Side-chain changes in a minibinder against a Bacteroidota nucleic acid-binding protein

Target, a nucleic acid-binding protein from Bacteroidota: MPDVVIADTSCLILLYKIDELDLLCQLYGKVIITQDVANEFIHRVPDWIEISQDVDKQLQALLELELDKGEASSISLALKIRNATLILDDLKARKVADKLELIYTGTFGMIVKSKLAGIIESVKPIIVKIKGTNFRISEKIIEETLREAGER

Starting minibinder, 89 residues: MKKKELYLKIKFKNIRAYFIQEGDKEKFLLKKNGEPKLADKREDVIKGLYSLFREIRKQPGENYTVEEISEEEAEEALKEFEKAYKKQQ

Predicted complex (target, then binder):
């Protein structure tokens, strides 16, 4: 079990839009985001989300060679923490995390974990809510999410 | 738009490294145990940086620094590295 969970902007925005932001708290207790991620999110940040000011700006600048600001700040924070798990959805960001031997999951991976932990009974209502937004979700991701949740 | 200029010095144990960016050109200089390495193609610069930070992560109790330096200090570092690199060859 990770000591620290660091969330990226895409995860926060998606969960906020479907009124499921509380899943992060129910699954992980406390979640950390960077100030850059907080700025990109733009909504009120719940008390159980910690906004970290400990991001090394020079390290972030190096990561910005390949990544946008939110992702670079999140990965730079993870580099300073021994047992952190990132929630990352962008493929380029995941490849950078792989090269740096960082641990990560995705937003849909977190949703599957919520079902497997008994926090929600099914991922299907969550998927329906996501389909009702302007977020694009591929049928491949839907099928993988259902399969991993044991809900085919 | 103004071109980006960034000059960084990275210190970790017996490793001293520099990242030098001027517009579209990047260089990464690393000296470990007196042996210099230089990368001046973006792909090689990125590989060098990630390799260094992987090494740093394997030793979580050890301090490292990344600090911004002046163009003058970066130019001195580059001249020092080029001289040492030629000597190695």
């Amino acid at each position: 079990m990770p000591d620290v969970v660091i969330a990226d902007t895409s995860c926060l925005i998606l969960l906020y839009k479907i009124d499921e932001l509380d899943l992060l708290c129910q699954l992980y207790g406390k979640v950390i985001i960077t100030q850059d991620v907080a700025n990109e999110f733009i909504h009120r940040v719940p008390d159980w989300i910690e906004i970290s000011q400990d991001v090394d700006k020079q390290l972030q600048a190096l990561l910005e060679l390949e990544l946008d600001k939110g992702e670079a700040s999140s990965i730079s924070l993870a580099l300073k923490i021994r047992n952190a798990t990132l929630i990352l959805d962008d493929l380029k960001a995941r490849k950078v995390a792989d090269k740096l031997e960082l641990i990560y999951t995705g937003t849909f991976g977190m949703i599957v974990k919520s079902k497997l932990a008994g926090i929600i009974e099914s991922v299907k209502p969550i998927i329906v809510k996501i389909k009702g937004t302007n977020f694009r979700i591929s049928e491949k991701i839907i099928e993988e999410t259902l399969r991993e949740a044991g809900e085919r | 738009m103004k071109k980006k200029e960034l000059y960084l010095k990275i210190k970790f144990k017996n490793i001293r490294a520099y990242f030098i960016q001027e517009g579209d050109k990047e260089k990464f200089l690393l000296k470990k145990n007196g042996e210099p390495k230089l990368a001046d193609k973006r792909e090689d610069v990125i590989k060098g940086l990630y390799s260094l930070f992987r090494e740093i992560r394997k030793q979580p109790g050890e301090n490292y620094t990344v600090e911004e330096i002046s163009e003058e200090e970066a130019e001195e570092a580059l001249k020092e590295f080029e001289k040492a690199y030629k000597k190695q060859q």

The site was a leucine-rich helical surface, formed by target Leu59, Leu62, Leu63, Leu65 and Leu100 and bordered by polar residues such as Gln58, Glu66 and Lys99. The binder met it with its first helix and several strands. All structures and outcomes here were predicted by a model, and none was checked by experiment. Each variant was made from, and compared with, the best design so far, called the reference. All changes were in the binder.

1. Lys3→Glu, Phe53→Tyr and Arg57→Lys came together. Lys3, in a loop, had no steady contact. On the helix, Phe53 lay against target Leu59 and Leu62, while Arg57 touched target Leu102 and hydrogen-bonded to the Ala78 backbone. Computed binding went down sharply, and the model could not place the binder with confidence. A hydroxyl among leucines or the loss of arginine's hydrogen-bonding group could have been responsible, but neither was isolated.

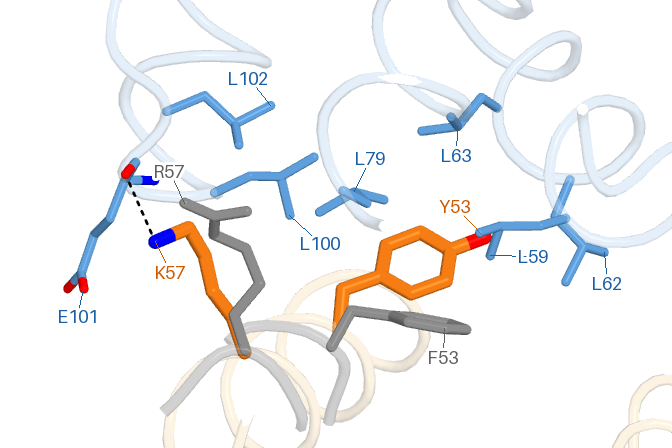
Arg57→Lys and Phe53→Tyr, with old side chains gray, new ones orange and target residues, including Leu59, Leu62 and Leu102, blue. The close-ups each come from a single predicted structure, whose polar contacts are dashed; the description keeps to bonds found in a majority of the models.

2. Phe19→His and Phe53→Leu replaced two phenyl rings. Phe19, on the second strand, had covered target Leu62 and Leu65, and Phe53 had covered Leu59 and Leu62. By the model, this variant was less likely to bind. No reliable pose emerged, so it is only an inference that the leucine patch needed larger, less polar partners.

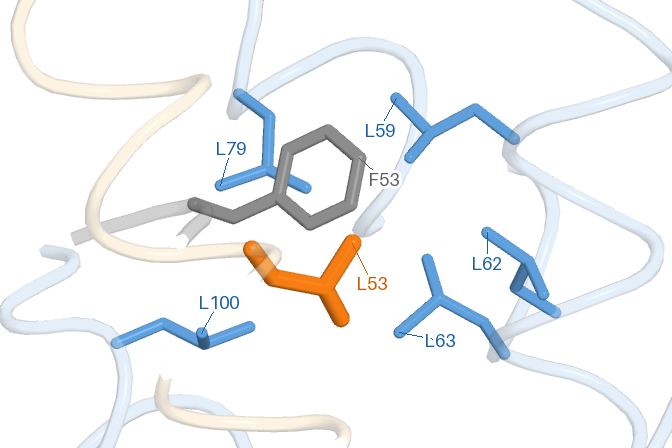
Phe53→Leu beside target Leu59, Leu62, Leu63, Leu79 and Leu100.

3. Leu6→Arg changed a first-strand residue that grazed target Ala61, and Pro60→Leu a loop residue with no steady contact. Computed binding went up, and this became the reference. Arg6 still only grazed Ala61, but Leu60 reached target Arg82. Binder Phe53 also gained target Leu63 and Leu100, and binder Arg54 formed a salt bridge with target Glu101. The loop change may have helped the helix settle, though this pair alone could not show that.

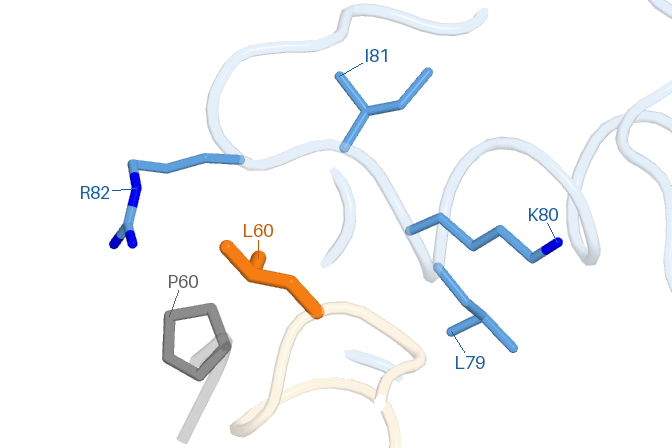
Pro60→Leu near target Leu79, Lys80, Ile81 and Arg82.

4. Glu68→Pro altered the fifth strand, where the glutamate had only brushed target Gln58. The variant was more likely to bind, by the model, and was carried forward. Proline rested against Gln58, its compact, rigid ring perhaps offering a steadier surface than a mobile charged chain.

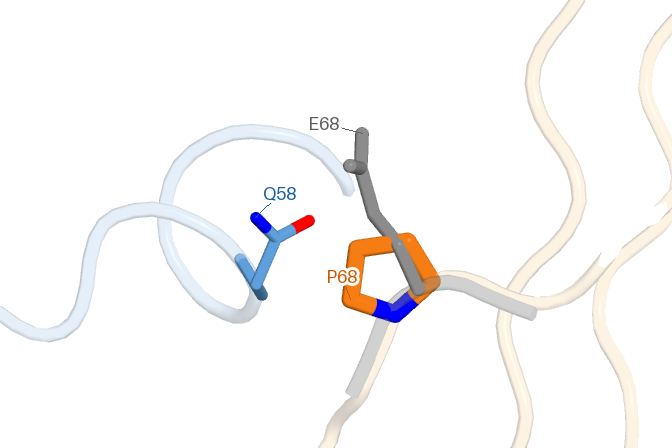
Glu68→Pro next to target Gln58.

5. Leu60→Pro restored the original loop residue where leucine had been touching target Arg82. Computed binding went down, so leucine stayed. Proline made no steady contact, binder Phe53 lost target Leu63 and Leu100, and binder Tyr64 lost a hydrogen bond to target Asp56. With Arg6 still present, this showed that Leu60 mattered in its own right, probably in part by seating the helix.

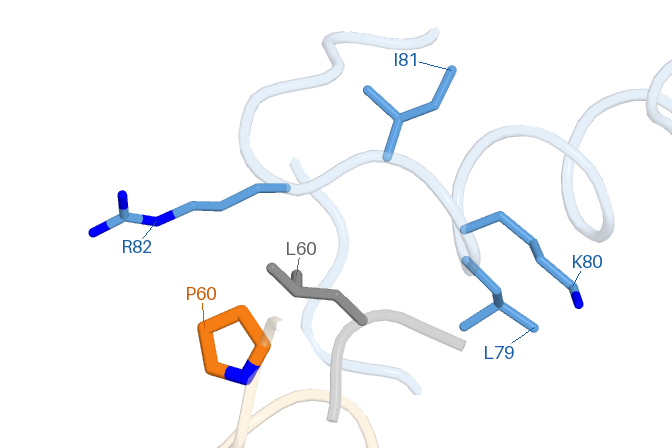
Leu60→Pro with target Leu79 through Arg82.

6. Phe19→Val was paired with Arg54→Leu. The ring had contacted target Leu62 and Leu65, and the helix arginine had lain along target Lys99 and Leu100. The model made this variant far less likely to bind. Val19 kept only Leu62, Leu54 touched target Leu100 and Glu101, and binder Tyr64 left target Asp56. Valine was probably too short to span both leucines, and a leucine side chain cannot hydrogen-bond, but the blame could not be divided.

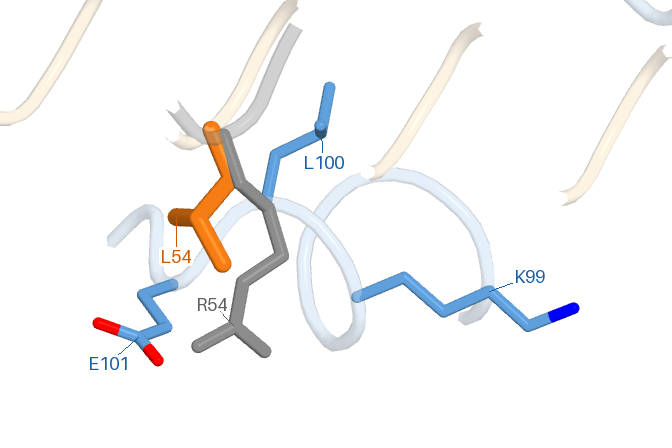
Arg54→Leu facing target Lys99, Leu100 and Glu101.

7. Pro36→Ala in the fourth strand, Gln59→His in a loop and Thr65→Ser in the fifth strand all replaced residues without steady target contacts. Computed binding rose, and all three were kept. The new residues made no steady contacts either. Binder Leu60, however, gained target Lys80 and a hydrogen bond from its own backbone to target Arg82, while binder Arg57 stopped packing against target Leu79 and binder Tyr64 lost target Asp56. These mixed shifts did not clearly explain the gain.

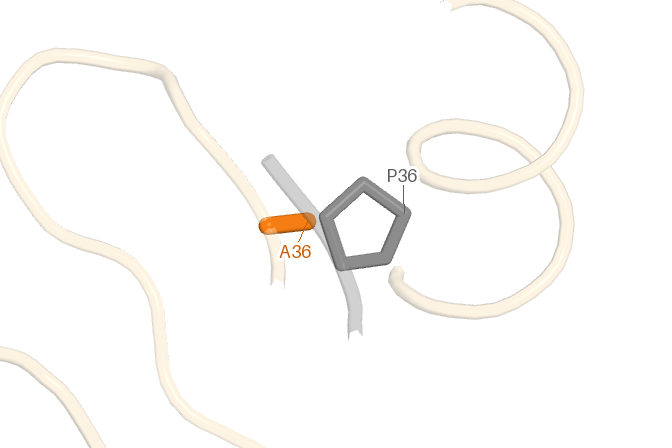
Pro36→Ala, with no target residue close enough to draw.

8. Glu26→Leu changed a third-strand residue lying against target Leu65. By the model, the result was more likely to bind, and it became the reference. Leu26 touched the same leucine, and binder Tyr64 regained its hydrogen bond to target Asp56. A hydrocarbon side chain presumably suited Leu65 better than a carboxylate did.

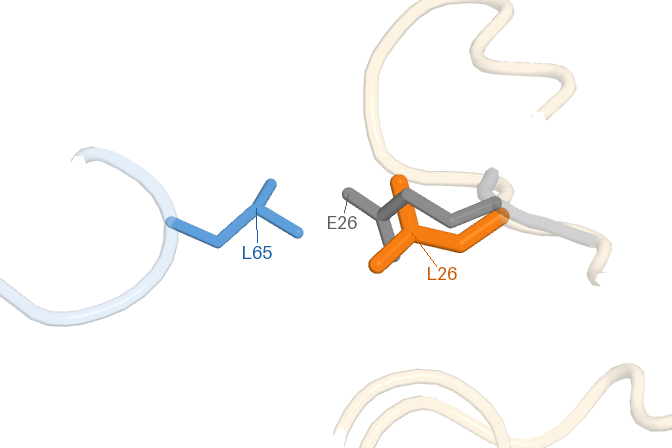
Glu26→Leu beside target Leu65.

9. Arg54→Asn shortened a residue that hydrogen-bonded to the target Lys99 backbone and touched Leu100 and Glu101. Computed binding fell. Asparagine kept the hydrogen bond and Leu100 but lost Glu101. Elsewhere, binder Phe53 lost target Leu79, and hydrogen bonds from binder Arg57 to the target Arg82 backbone and from binder Tyr64 to target Asp56 disappeared. Arginine's reach, and perhaps its charge near Glu101, seemed to matter beyond the hydrogen bond.

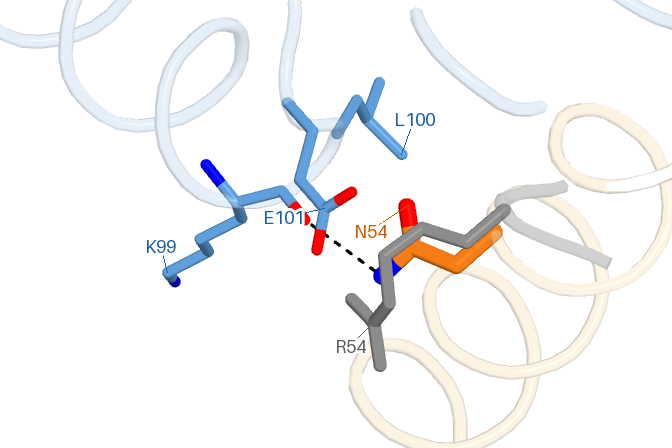
Arg54→Asn near target Lys99, Leu100 and Glu101.

10. Phe19→Tyr added a hydroxyl to the ring over target Leu62 and Leu65. Computed binding was about unchanged, and the reference kept phenylalanine. Tyrosine covered both leucines. Binder Ile46 gained target Leu65 as binder Leu26 lost it, and binder Tyr50 lost target Leu63. The shared six-membered ring was probably the useful part.

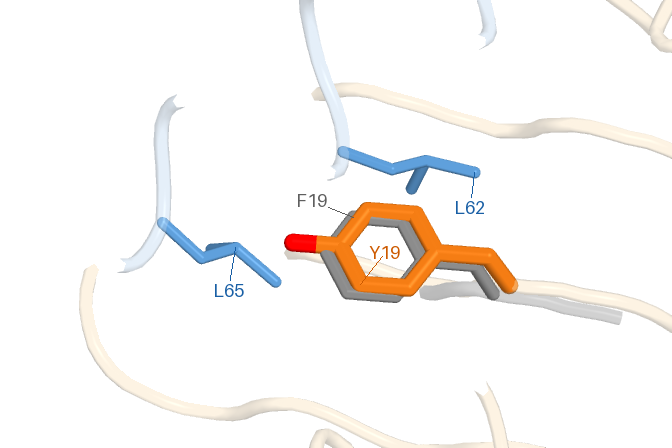
Phe19→Tyr with target Leu62 and Leu65.

11. Phe53→Val replaced a ring that by now touched target Leu59, Leu62, Leu63, Leu79 and Leu100. This left the design less likely to bind, by the model. Valine reached only Leu79 and Leu100, and binder Tyr50 lost target Leu63. The small branched side chain probably underfilled this hydrophobic hollow, and valine also tends to suit helices poorly.

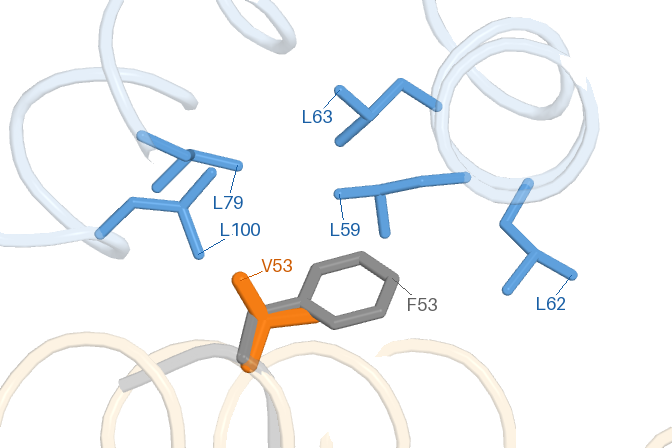
Phe53→Val among target Leu59, Leu62, Leu63, Leu79 and Leu100.

12. Ile46→Thr changed a helix residue resting against target Glu66. Computed binding went down. Threonine still touched Glu66, but binder Tyr50 lost target Leu63 and binder Tyr64 lost its bond to target Asp56. The direct contact explained little, though isoleucine's nonpolar bulk may have supported Tyr50, one helical turn away.

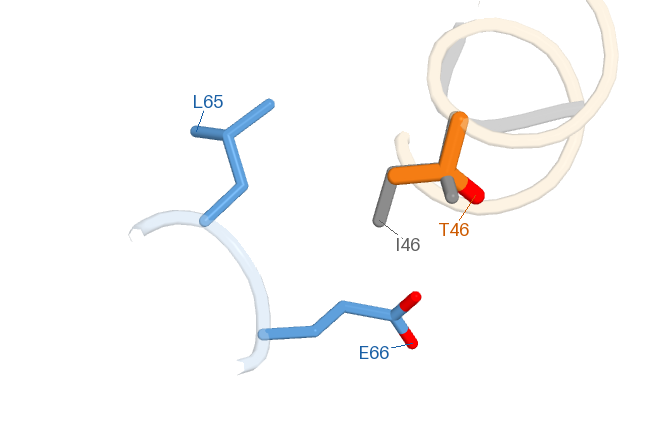
Ile46→Thr beside target Leu65 and Glu66.

13. Arg57→Trp replaced a side chain that touched target Leu102 and hydrogen-bonded to the backbone of target Ala78, Leu79, Ile81 and Arg82. The variant was far less likely to bind, by the model. Tryptophan lay against Leu79 and Leu102 with none of those bonds, and binder Phe53, Arg54 and Leu60 lost target Leu79, Leu100 and Lys80, respectively. Arginine had probably capped exposed carbonyls at the end of a target helix, which an indole could not match.

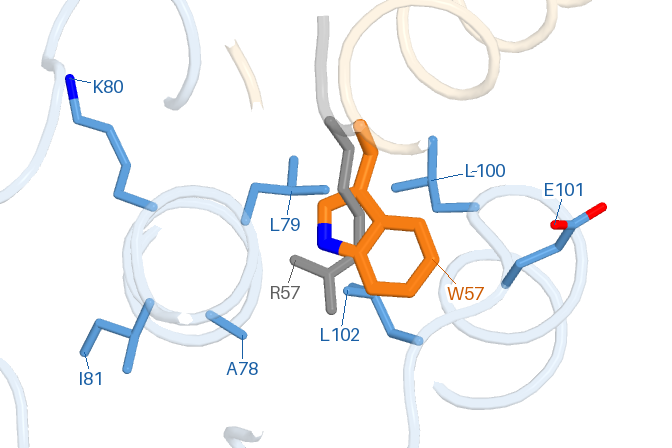
Arg57→Trp with target Ala78 through Ile81 and Leu100 through Leu102.

14. Arg42→Ser altered a helix residue hydrogen-bonded to the target Leu65 backbone. Computed binding dropped. Serine made no steady contact and no other contacts were lost, suggesting that it was simply too short to reach a useful bonding partner.

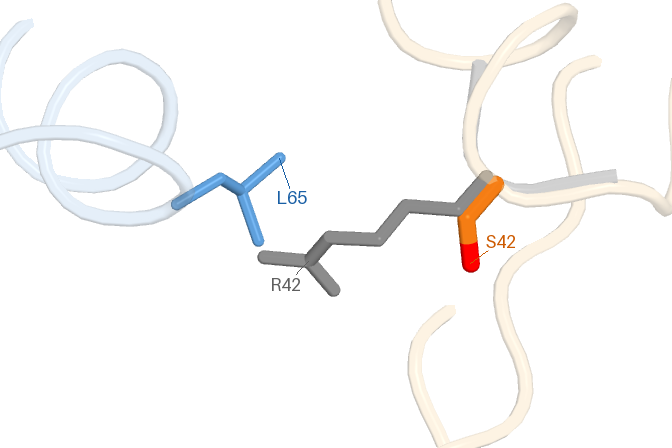
Arg42→Ser near target Leu65.

15. Leu60→Pro came up again, now with the leucine touching target Lys80, Ile81 and Arg82. By the model, binding became less likely, and the reference stood. Proline had no steady contact, binder Arg57 lost its bonds to the target Ala78 and Leu79 backbone, and binder Tyr50 lost target Leu63. As before, the loop residue appeared to influence how the neighboring helix sat.

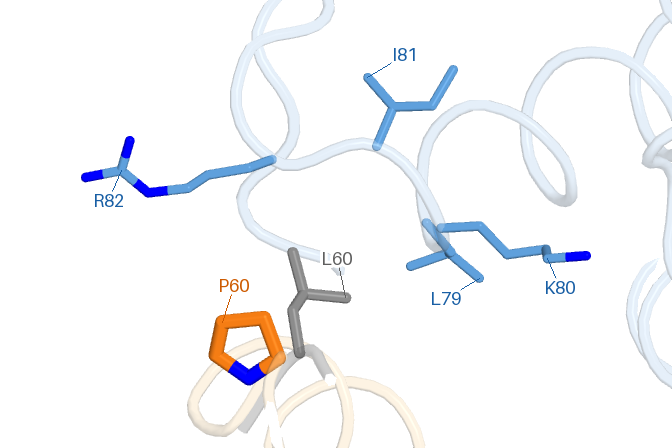
Leu60→Pro beside target Leu79, Lys80, Ile81 and Arg82.

The best design was variant 8, carrying Leu6→Arg, Glu26→Leu, Pro36→Ala, Gln59→His, Pro60→Leu, Thr65→Ser and Glu68→Pro. By the model, it was far more likely to bind than the start, and its interface was predicted with confidence.

Final sequence: MKKKERYLKIKFKNIRAYFIQEGDKLKFLLKKNGEAKLADKREDVIKGLYSLFREIRKHLGENYSVEPISEEEAEEALKEFEKAYKKQQ

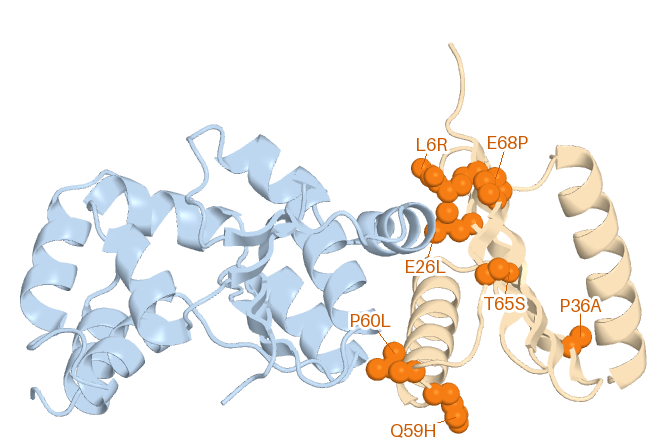
The whole final complex, with the target pale blue, the binder pale orange and side chains that differ from the start as orange spheres.

The predictions favored large nonpolar side chains over the target's leucines: binder Phe53 at the center, phenylalanine or tyrosine at 19, and leucine rather than glutamate at 26. Binder Tyr50, never varied, added broad packing and a hydrogen bond to target Glu66, and nearby position 46 did better with isoleucine than threonine. Around this core, the model favored arginines at binder positions 42, 54 and 57, all hydrogen-bonding to target backbone, along with Leu60 against the target's Lys80 to Arg82 stretch and Pro68 against target Gln58. The changes to avoid, by these predictions, were shrinking Phe53, shortening Arg42 or Arg54, trading Arg57's hydrogen bonds for aromatic bulk, and putting proline at 60.